# A minibinder against a ClbS/DfsB family four-helix bundle protein

Target, from a Candidatus Heimdallarchaeota archaeon: MNEEISLEKKIDNMKKTTEFLLALDESFTLPNGWKTKDLLLHLWSWDDEFVKICQFKMKDSLDKCEFEFQSMKMEYSEWNDYVLDKMKDITFKEAKVKFKETRQKIIGLFEELIKKPEIVEDEKSSYRTDKILDLWQHDKQHLEAGGAKIEF

Starting 81-residue binder: MTQKEAYQAFLKALRKELIVALRRFRKKGYSEDEILKKLQEIGEERLKGFQKEVEKAGKELDYPPVLVIVLDFVRKFLEEV

In silico complex, binder last:
């Protein structure tokens, strides 16, 4: 059992799951009925929330980190449904672009975060870097639920 | 019970446990930084249990994003008290 993965390895894992996700065609299906488009939009929505966390951590002077679902007074499960309903008319191609662009941005932000010891070692932050960088496991969870085999 | 209602009940139960644990940790003399870490460990452990219950009901919990939300809930709890 490997309980400690380096921050660099977590980023590498996310790059690998991203390659897998971008290679999916429209037909990948989750047990809850989601297709590839739904999955990419779902991941995009949470990646976008995590971009806000990273930007907050990189700029000490930001007044607050506010998740969009919290500002709309939704719990996480309501937010998931809301996003997919709101974006139901977007095409698969458009969803893939949204996911790819936001994913490139958050990976870049993760790479910047791990270079800053004062951010990495800050145990007083509510947004601990090691937990934020576990986001690749969100990809893995959904990919495996759909039958993909993720060996790391 | 809806997944929203189940999660709200989970948070309410977690808060009650955090109150008891906080009193114990302060009596033992831990620093505030150590207390935050220990309370967040409790939150993480309870969320893993909640995840199993959600999965038994045939649903999914987006564990990594929700974990960050729960750790933030614990920090806000500690700041309020």
């Amino acid at each position: 059992m490997n309980e400690e993965i380096s921050l660099e390895k977590k980023i590498d894992n996310m790059k690998k799951t991203t390659e897998f996700l971008l290679a999916l065609d429209e037909s990948f299906t989750l047990p809850n009925g989601w297709k590839t488009k739904d999955l990419l939009l779902h991941l995009w929505s949470w990646d976008d929330e995590f971009v806000k966390i990273c930007q907050f951590k990189m700029k000490d002077s930001l007044d607050k980190c506010e998740f969009e679902f919290q500002s709309m007074k939704m719990e996480y499960s309501e937010w998931n449904d809301y996003v997919l309903d709101k974006m139901k008319d977007i095409t698969f191609k458009e969803a893939k672009v949204k996911f790819k662009e936001t994913r490139q941005k958050i990976i870049g932000l993760f790479e910047e975060l791990i270079k800053k010891p004062e951010i990495v070692e800050d145990e007083k932050s509510s947004y601990r870097t090691d937990k934020i960088l576990d986001l690749w496991q969100h990809d893995k969870q959904h990919l495996e639920a759909g039958g993909a085999k993720i060996e790391f | 019970m809806t997944q929203k209602e189940a999660y709200q009940a989970f948070l309410k139960a977690l808060r009650k446990e955090l109150i008891v644990a906080l009193r114990r940790f302060r009596k033992k003399g831990y620093s505030e930084d150590e207390i935050l870490k220990k309370l967040q460990e409790i939150g993480e452990e309870r969320l893993k249990g909640f995840q199993k219950e959600v999965e038994k009901a045939g649903k999914e919990l987006d564990y990594p994003p929700v974990l960050v939300i729960v750790l933030d809930f614990v920090r806000k709890f500690l700041e309020e008290v």

The largely helical target site combined an aromatic patch (Trp46, Phe50, Phe69), a polar cluster (His42, Asn80, His138, His142), the stretch around Tyr76, and a loop from Glu123 to Arg128. The binder met it with three helices and the loop preceding helix 3. All structures and binding effects here were predicted by computation, not measured.

Every replacement was in the binder, and each mutant was built on and compared with the current lead, initially the starting design.

## The binder's loop and neighbouring helices

Mutant 1 combined Gln51 to Asn, Glu60 to Ser, Val66 to Lys and Leu67 to Trp. The predicted effect was strongly negative. Trp67 reached into the target's Phe50, Ile53 and Tyr127, but the binder shifted. Position 66 left target Tyr76, and helix 1 lost contacts with target Glu75, Tyr76 and Glu78. The new packing apparently did not repay those losses.

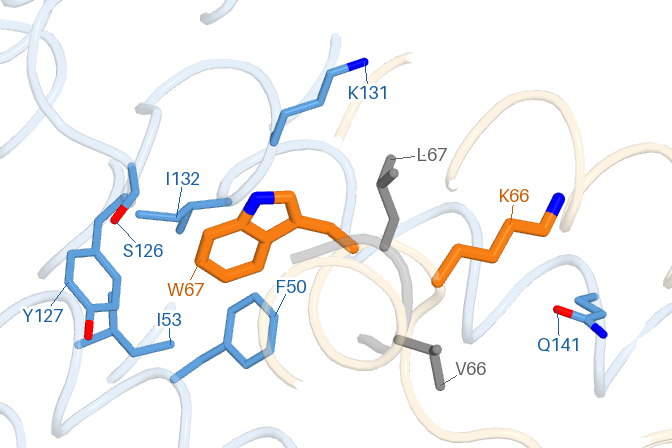
Leu67 to Trp and Val66 to Lys near target Phe50, Tyr127 and Gln141, with old side chains gray, new ones orange and target residues blue. Each close-up shows one of several predicted models, with close polar atoms joined by dashes; the discussion ignores those that don't recur across predictions.

Glu60 to Gln with Lys76 to Gln, mutant 2, left predicted affinity about unchanged. Position 60 traded a hydrogen bond to target His142 for one to the backbone of target Gln141, while binder position 76 remained peripheral. Neither charge seemed essential.

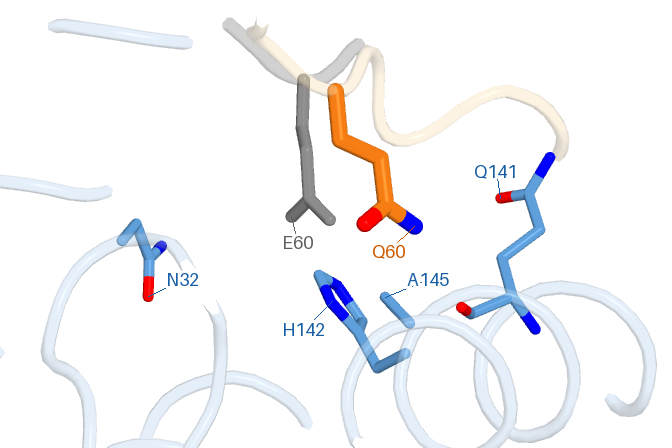
Glu60 to Gln beside target Gln141 and His142.

Mutant 3 carried Glu60 to Ser, Leu61 to Thr, Asp62 to Thr and Pro65 to Met, and was expected to hurt greatly. In the loop, Asp62 had hydrogen-bonded to target His42, Asn80, His138 and His142, whereas Thr62 only rested against His138. Thr61 lost leucine's packing on target Tyr76. Met65 kept proline's partners, so the loop was the likelier cause.

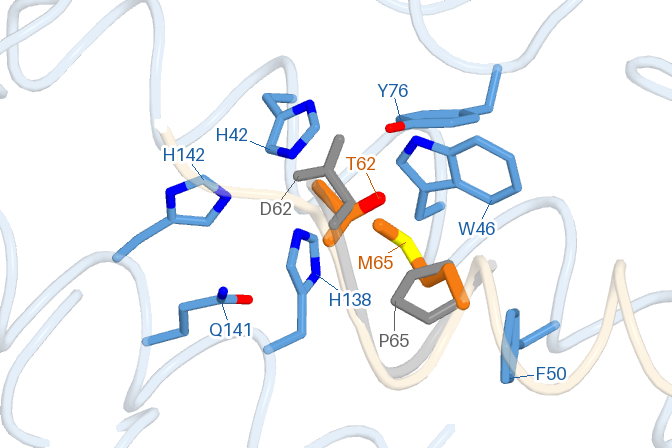
Asp62 to Thr and Pro65 to Met among target His42, Trp46, Phe50 and His138.

In mutant 4, Asp62 to Glu and Asp72 to Ala were expected to reduce affinity sharply. No reliable binding arrangement emerged. Glutamate's extra length may have misplaced the carboxylate in the polar cluster, though shortening Asp72, which had lain against target Tyr127 from helix 3, could also have mattered.

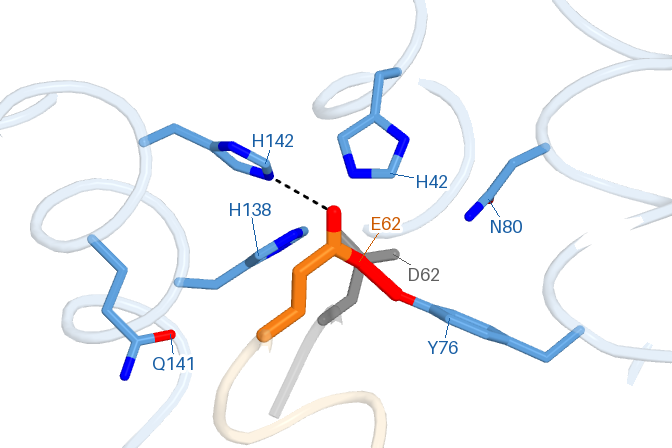
Asp62 to Glu with target His42, Asn80, His138 and His142.

For mutant 5, Glu60 to Tyr and Pro65 to Ala, the predicted effect was negative. Tyr60 spread over target Leu30, Pro31 and Asn32 but lost the bond to target His142. Near the start of helix 3, Ala65 still touched target Trp46 and Phe50 but no longer reached Leu135 or His138, perhaps underfilling proline's pocket.

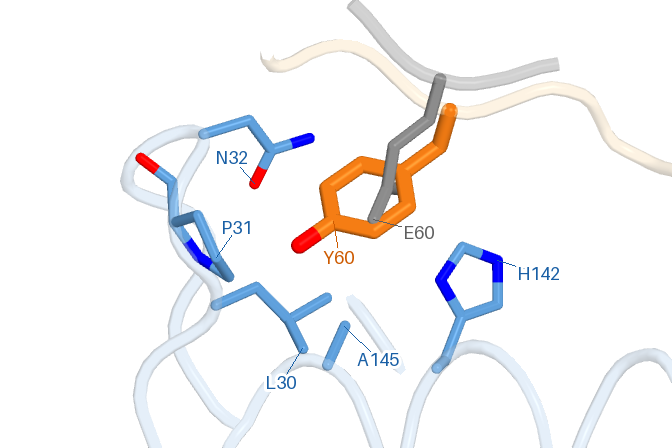
Glu60 to Tyr beside target Leu30, Pro31, Asn32 and His142.

## The target's Tyr76 and histidine cluster

Mutant 6, Tyr7 to Val with Leu36 to Val, was expected to hurt substantially. On helix 1, Tyr7 had covered target Glu75 and Tyr76, but the smaller valine reached only Tyr76. Val36 on helix 2 settled against target Lys124, and Pro65 lost target Leu135. Removing the broad aromatic ring was a plausible cost.

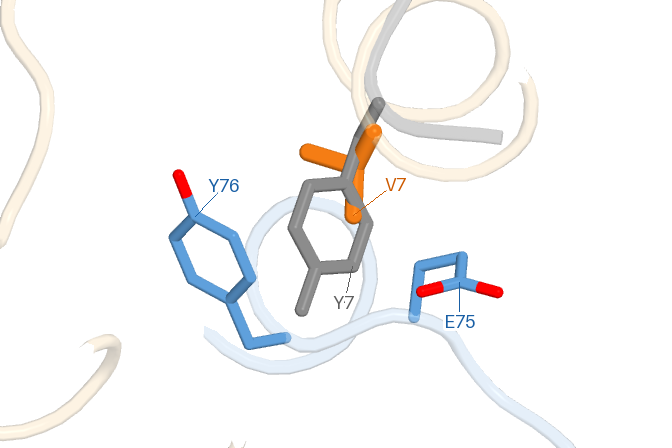
Tyr7 to Val against target Glu75 and Tyr76.

Glu60 to Tyr, Asp62 to Asn, Ile69 to Leu and Arg75 to Lys made up mutant 7, which was expected to reduce affinity. Asn62, similar in shape to aspartate but neutral, kept the bonds to target His42 and Asn80 and lost those to His138 and His142. Tyr60 again covered target Pro31. On helix 3, Leu69 exchanged target Trp46 for Phe67, and Lys75 moved its hydrogen bond from target Ser126 to the Lys124 backbone. Any of these could have contributed.

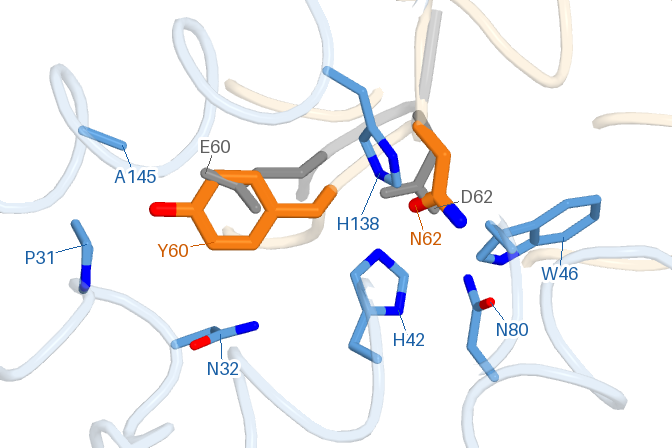
Asp62 to Asn and Glu60 to Tyr near target Pro31, His42, Asn80 and His138.

Mutant 8 paired Asp62 to Pro with Val68 to Leu, and its predicted effect was negative. Pro62 lay against target Tyr76 and His138 but had no polar side chain for the cluster. Leu68 kept valine's contacts with target Phe50 and Tyr127, pointing to the missing hydrogen bonds as the likelier cost.

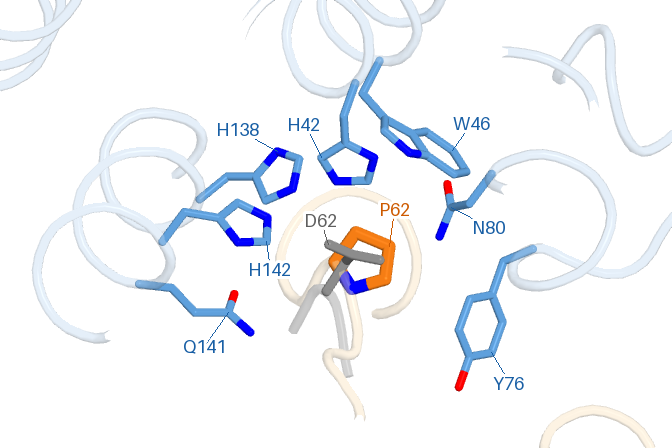
Asp62 to Pro among target His42, Tyr76, Asn80 and His138.

A large loss of affinity was predicted for mutant 9: Glu60 to Asp, Leu61 to Lys, Leu71 to Lys and Arg75 to His. The complex could not be modelled with confidence. Leu61 had packed on target Tyr76 and Leu71 on target Lys131, so charge replaced hydrophobic contact, possibly with repulsion from Lys131.

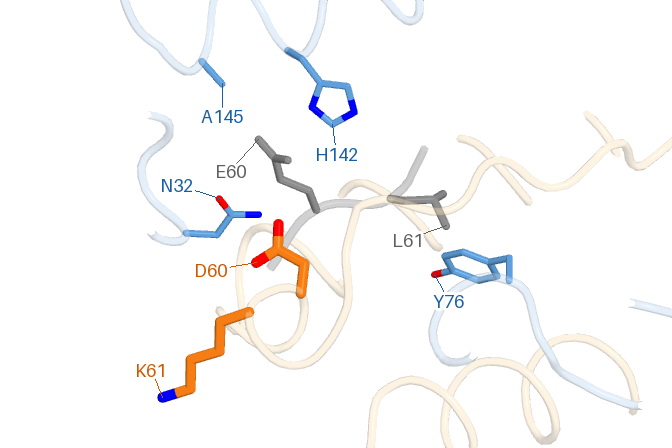
Leu61 to Lys and Glu60 to Asp, overlaid on the earlier pose near target Tyr76 and His142.

## Helix 3 and its flanks

Mutant 10 combined Gln8 to Arg, Ile35 to Val, Gln51 to Arg and Pro64 to His. It was expected to enhance affinity and became the current lead. Arg8 reached target Glu75, which glutamine had not. Arg51 on helix 2 turned a glancing contact with target Gln141 into a hydrogen bond, and His64 bonded to target Gln137, where proline had only packed. Position 35 stayed off the interface. The new polar contacts probably outweighed losses such as Glu60's bond to target His142, though no replacement was tested alone.

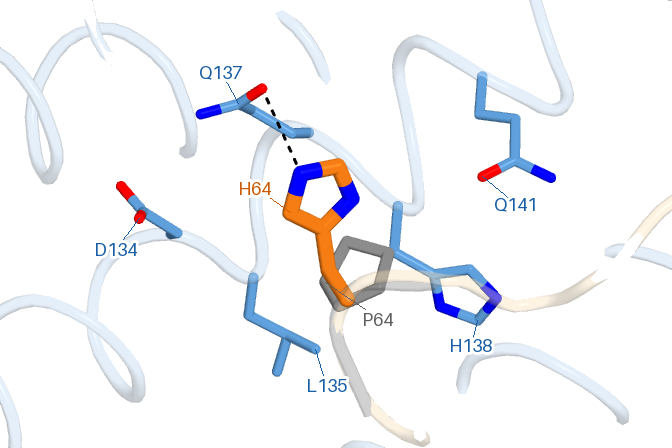
Pro64 to His beside target Gln137, His138 and Gln141.

Leu67 to Ile and Ile69 to Gly, mutant 11, were expected to hurt. Leu67 had only grazed target Lys131, but Ile69 had packed on target Trp46 and Phe69. Neither new residue made steady contact. Glycine probably left the aromatic patch uncovered and may have loosened the helix.

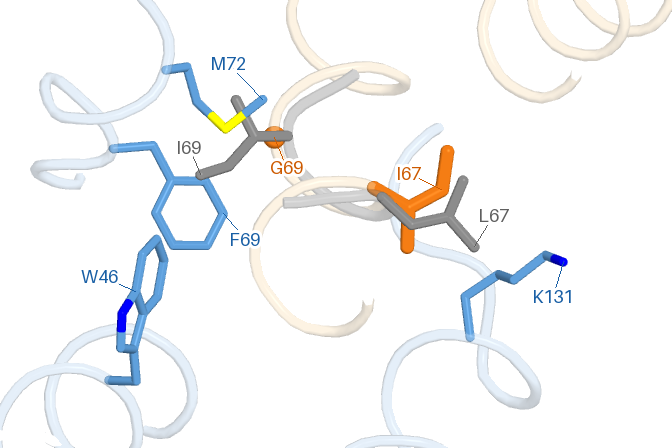
Ile69 to Gly and Leu67 to Ile near target Trp46, Phe69 and Lys131.

With Leu36 to Met, Glu44 to Lys, Asp62 to Gln and Leu67 to Phe, mutant 12 had a strongly negative predicted effect. It yielded no dependable pose. Glu44 on helix 2 had formed a salt bridge with target Lys131, which lysine would be expected to repel, and Gln62 changed both length and charge at the polar cluster.

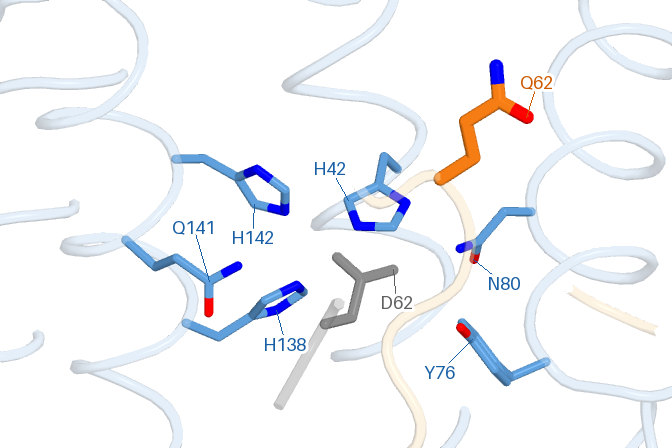
Asp62 to Gln, overlaid on the earlier pose near target His42, Asn80 and His138.

Mutant 13, Pro65 to Phe and Lys76 to Tyr, was expected to reduce affinity greatly. Phe65 kept proline's partners, and the binder's new Tyr76 packed on target Gln70. However, Asp62 lost its bond to target His42, Leu61 left target Tyr76, and Tyr7 left target Glu75. The bulky ring at 65 may have displaced its neighbours.

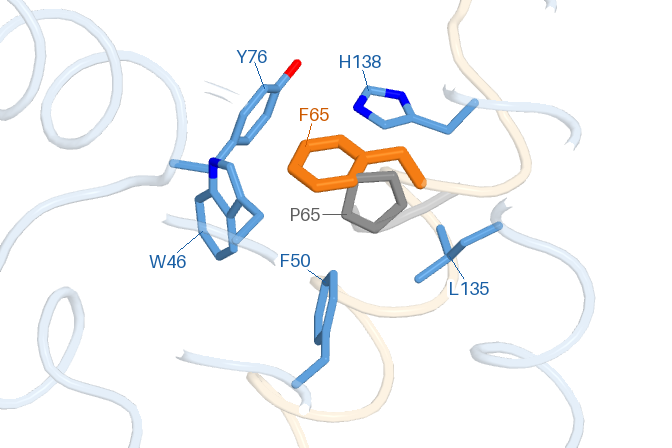
Pro65 to Phe among target Trp46, Phe50, Leu135 and His138.

## The edges and centre of the site

Tyr7 to His, Arg51 to Asn, Glu60 to Gln and Val66 to Asn, mutant 14, were expected to hurt severely. Positions 51 and 60 both lost hydrogen bonds to target Gln141, and His7 missed target Glu75. Asn66 still touched target Tyr76, but a polar amide probably suited that ring less than valine did.

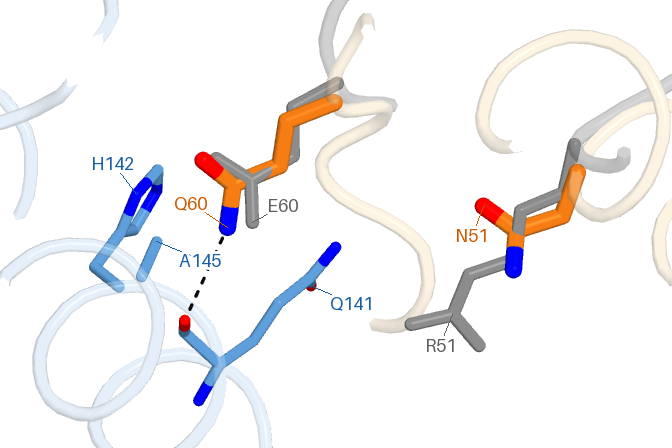
Glu60 to Gln and Arg51 to Asn near target Gln141, His142 and Ala145.

Mutant 15 carried Arg8 to His, Leu36 to Asp, Phe50 to Leu and Arg51 to Ile. Its predicted effect was very negative, and its placement on the target was uncertain. The arginines that had met target Glu75 and Gln141 were gone. Binder Leu36 and Phe50 had made little target contact, so their replacement might instead have disturbed helix 2.

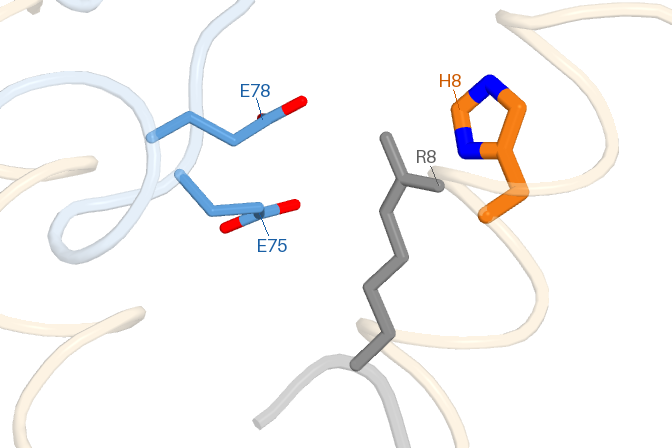
Arg8 to His, overlaid on the earlier pose beside target Glu75 and Glu78.

Lys37 to Glu with Asp72 to Glu, mutant 16, was expected to help and became the current lead. Asp72 had bonded to and packed on target Tyr127. The longer Glu72 reached that residue's backbone and also packed on target Ser126. Elsewhere, Gln40 gained a bond to target Arg128, and Asp62 one to target Trp46. Glu37, at a previously contact-free position on helix 2, sat near the like-charged target Glu123, so its own contacts did not explain the gain.

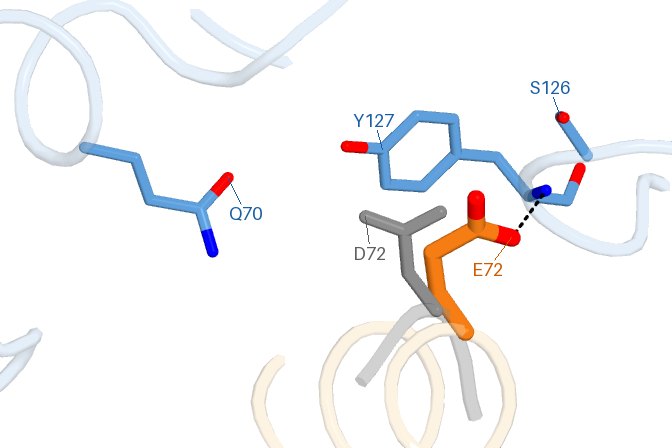
Asp72 to Glu beside target Ser126 and Tyr127.

In mutant 17, Gln3 to Tyr, Tyr63 to Leu, His64 to Thr and Pro65 to Tyr were expected to reduce affinity markedly. No trustworthy complex was obtained. Gln3 had bonded to target Tyr76 and His64 to target Gln137, and both bonds were put at risk. Tyr65 may also have crowded the pocket.

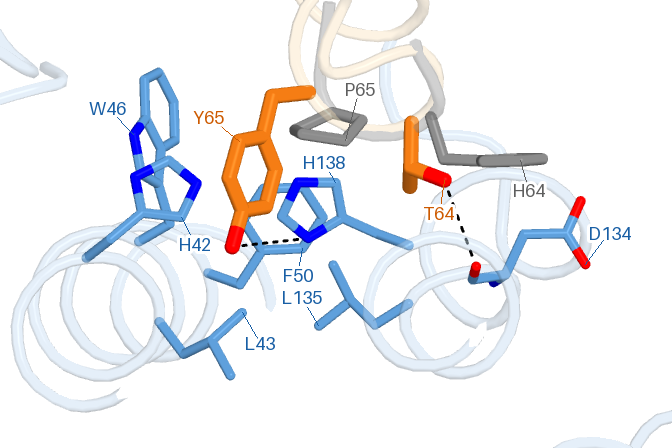
Pro65 to Tyr and His64 to Thr near target Trp46, Phe50, Leu135 and His138.

## What the target wants from a binder

Mutant 16 was the best design, with a confidently modelled interface and far better predicted binding than the start. It carried Arg8, Val35, Glu37, Arg51, His64 and Glu72.

Final sequence: MTQKEAYRAFLKALRKELIVALRRFRKKGYSEDEVLEKLQEIGEERLKGFRKEVEKAGKELDYHPVLVIVLEFVRKFLEEV

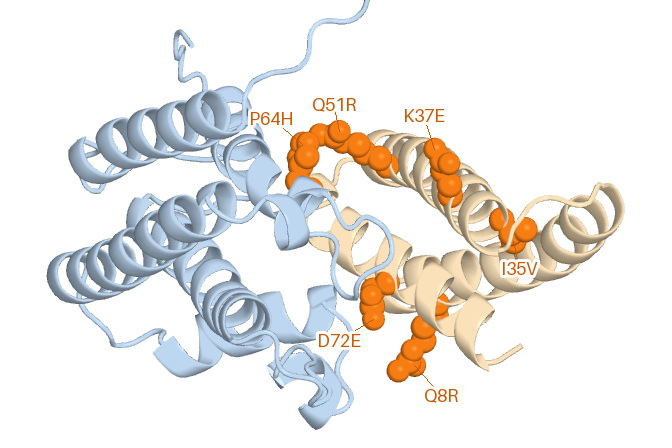
The final complex, with the target pale blue, the binder pale orange and side chains differing from the start as orange spheres.

The predictions favored a short carboxylate, Asp62, in the target's histidine cluster and a compact Pro65 against target Trp46, Phe50 and Leu135. Every mutant altering either fared worse, although always with other replacements present. They also favored hydrophobic Val68 and Ile69 on the aromatic patch, and Tyr7, Leu61 and Val66 around target Tyr76.

At the rim, the predictions favored polar side chains with enough reach: Arg8 for target Glu75, His64 for target Gln137, and Glu72 and Arg75 for the target's Ser126 and Tyr127. Arg51 arrived with an improvement, but its bond was not evident in the final complex.

The predictions argued against lengthening or neutralizing Asp62, aromatic bulk at 65, shrinking Tyr7 or Ile69, and lysines facing target Lys131 or Tyr76. Extra packing at the expense of existing hydrogen bonds was not expected to pay.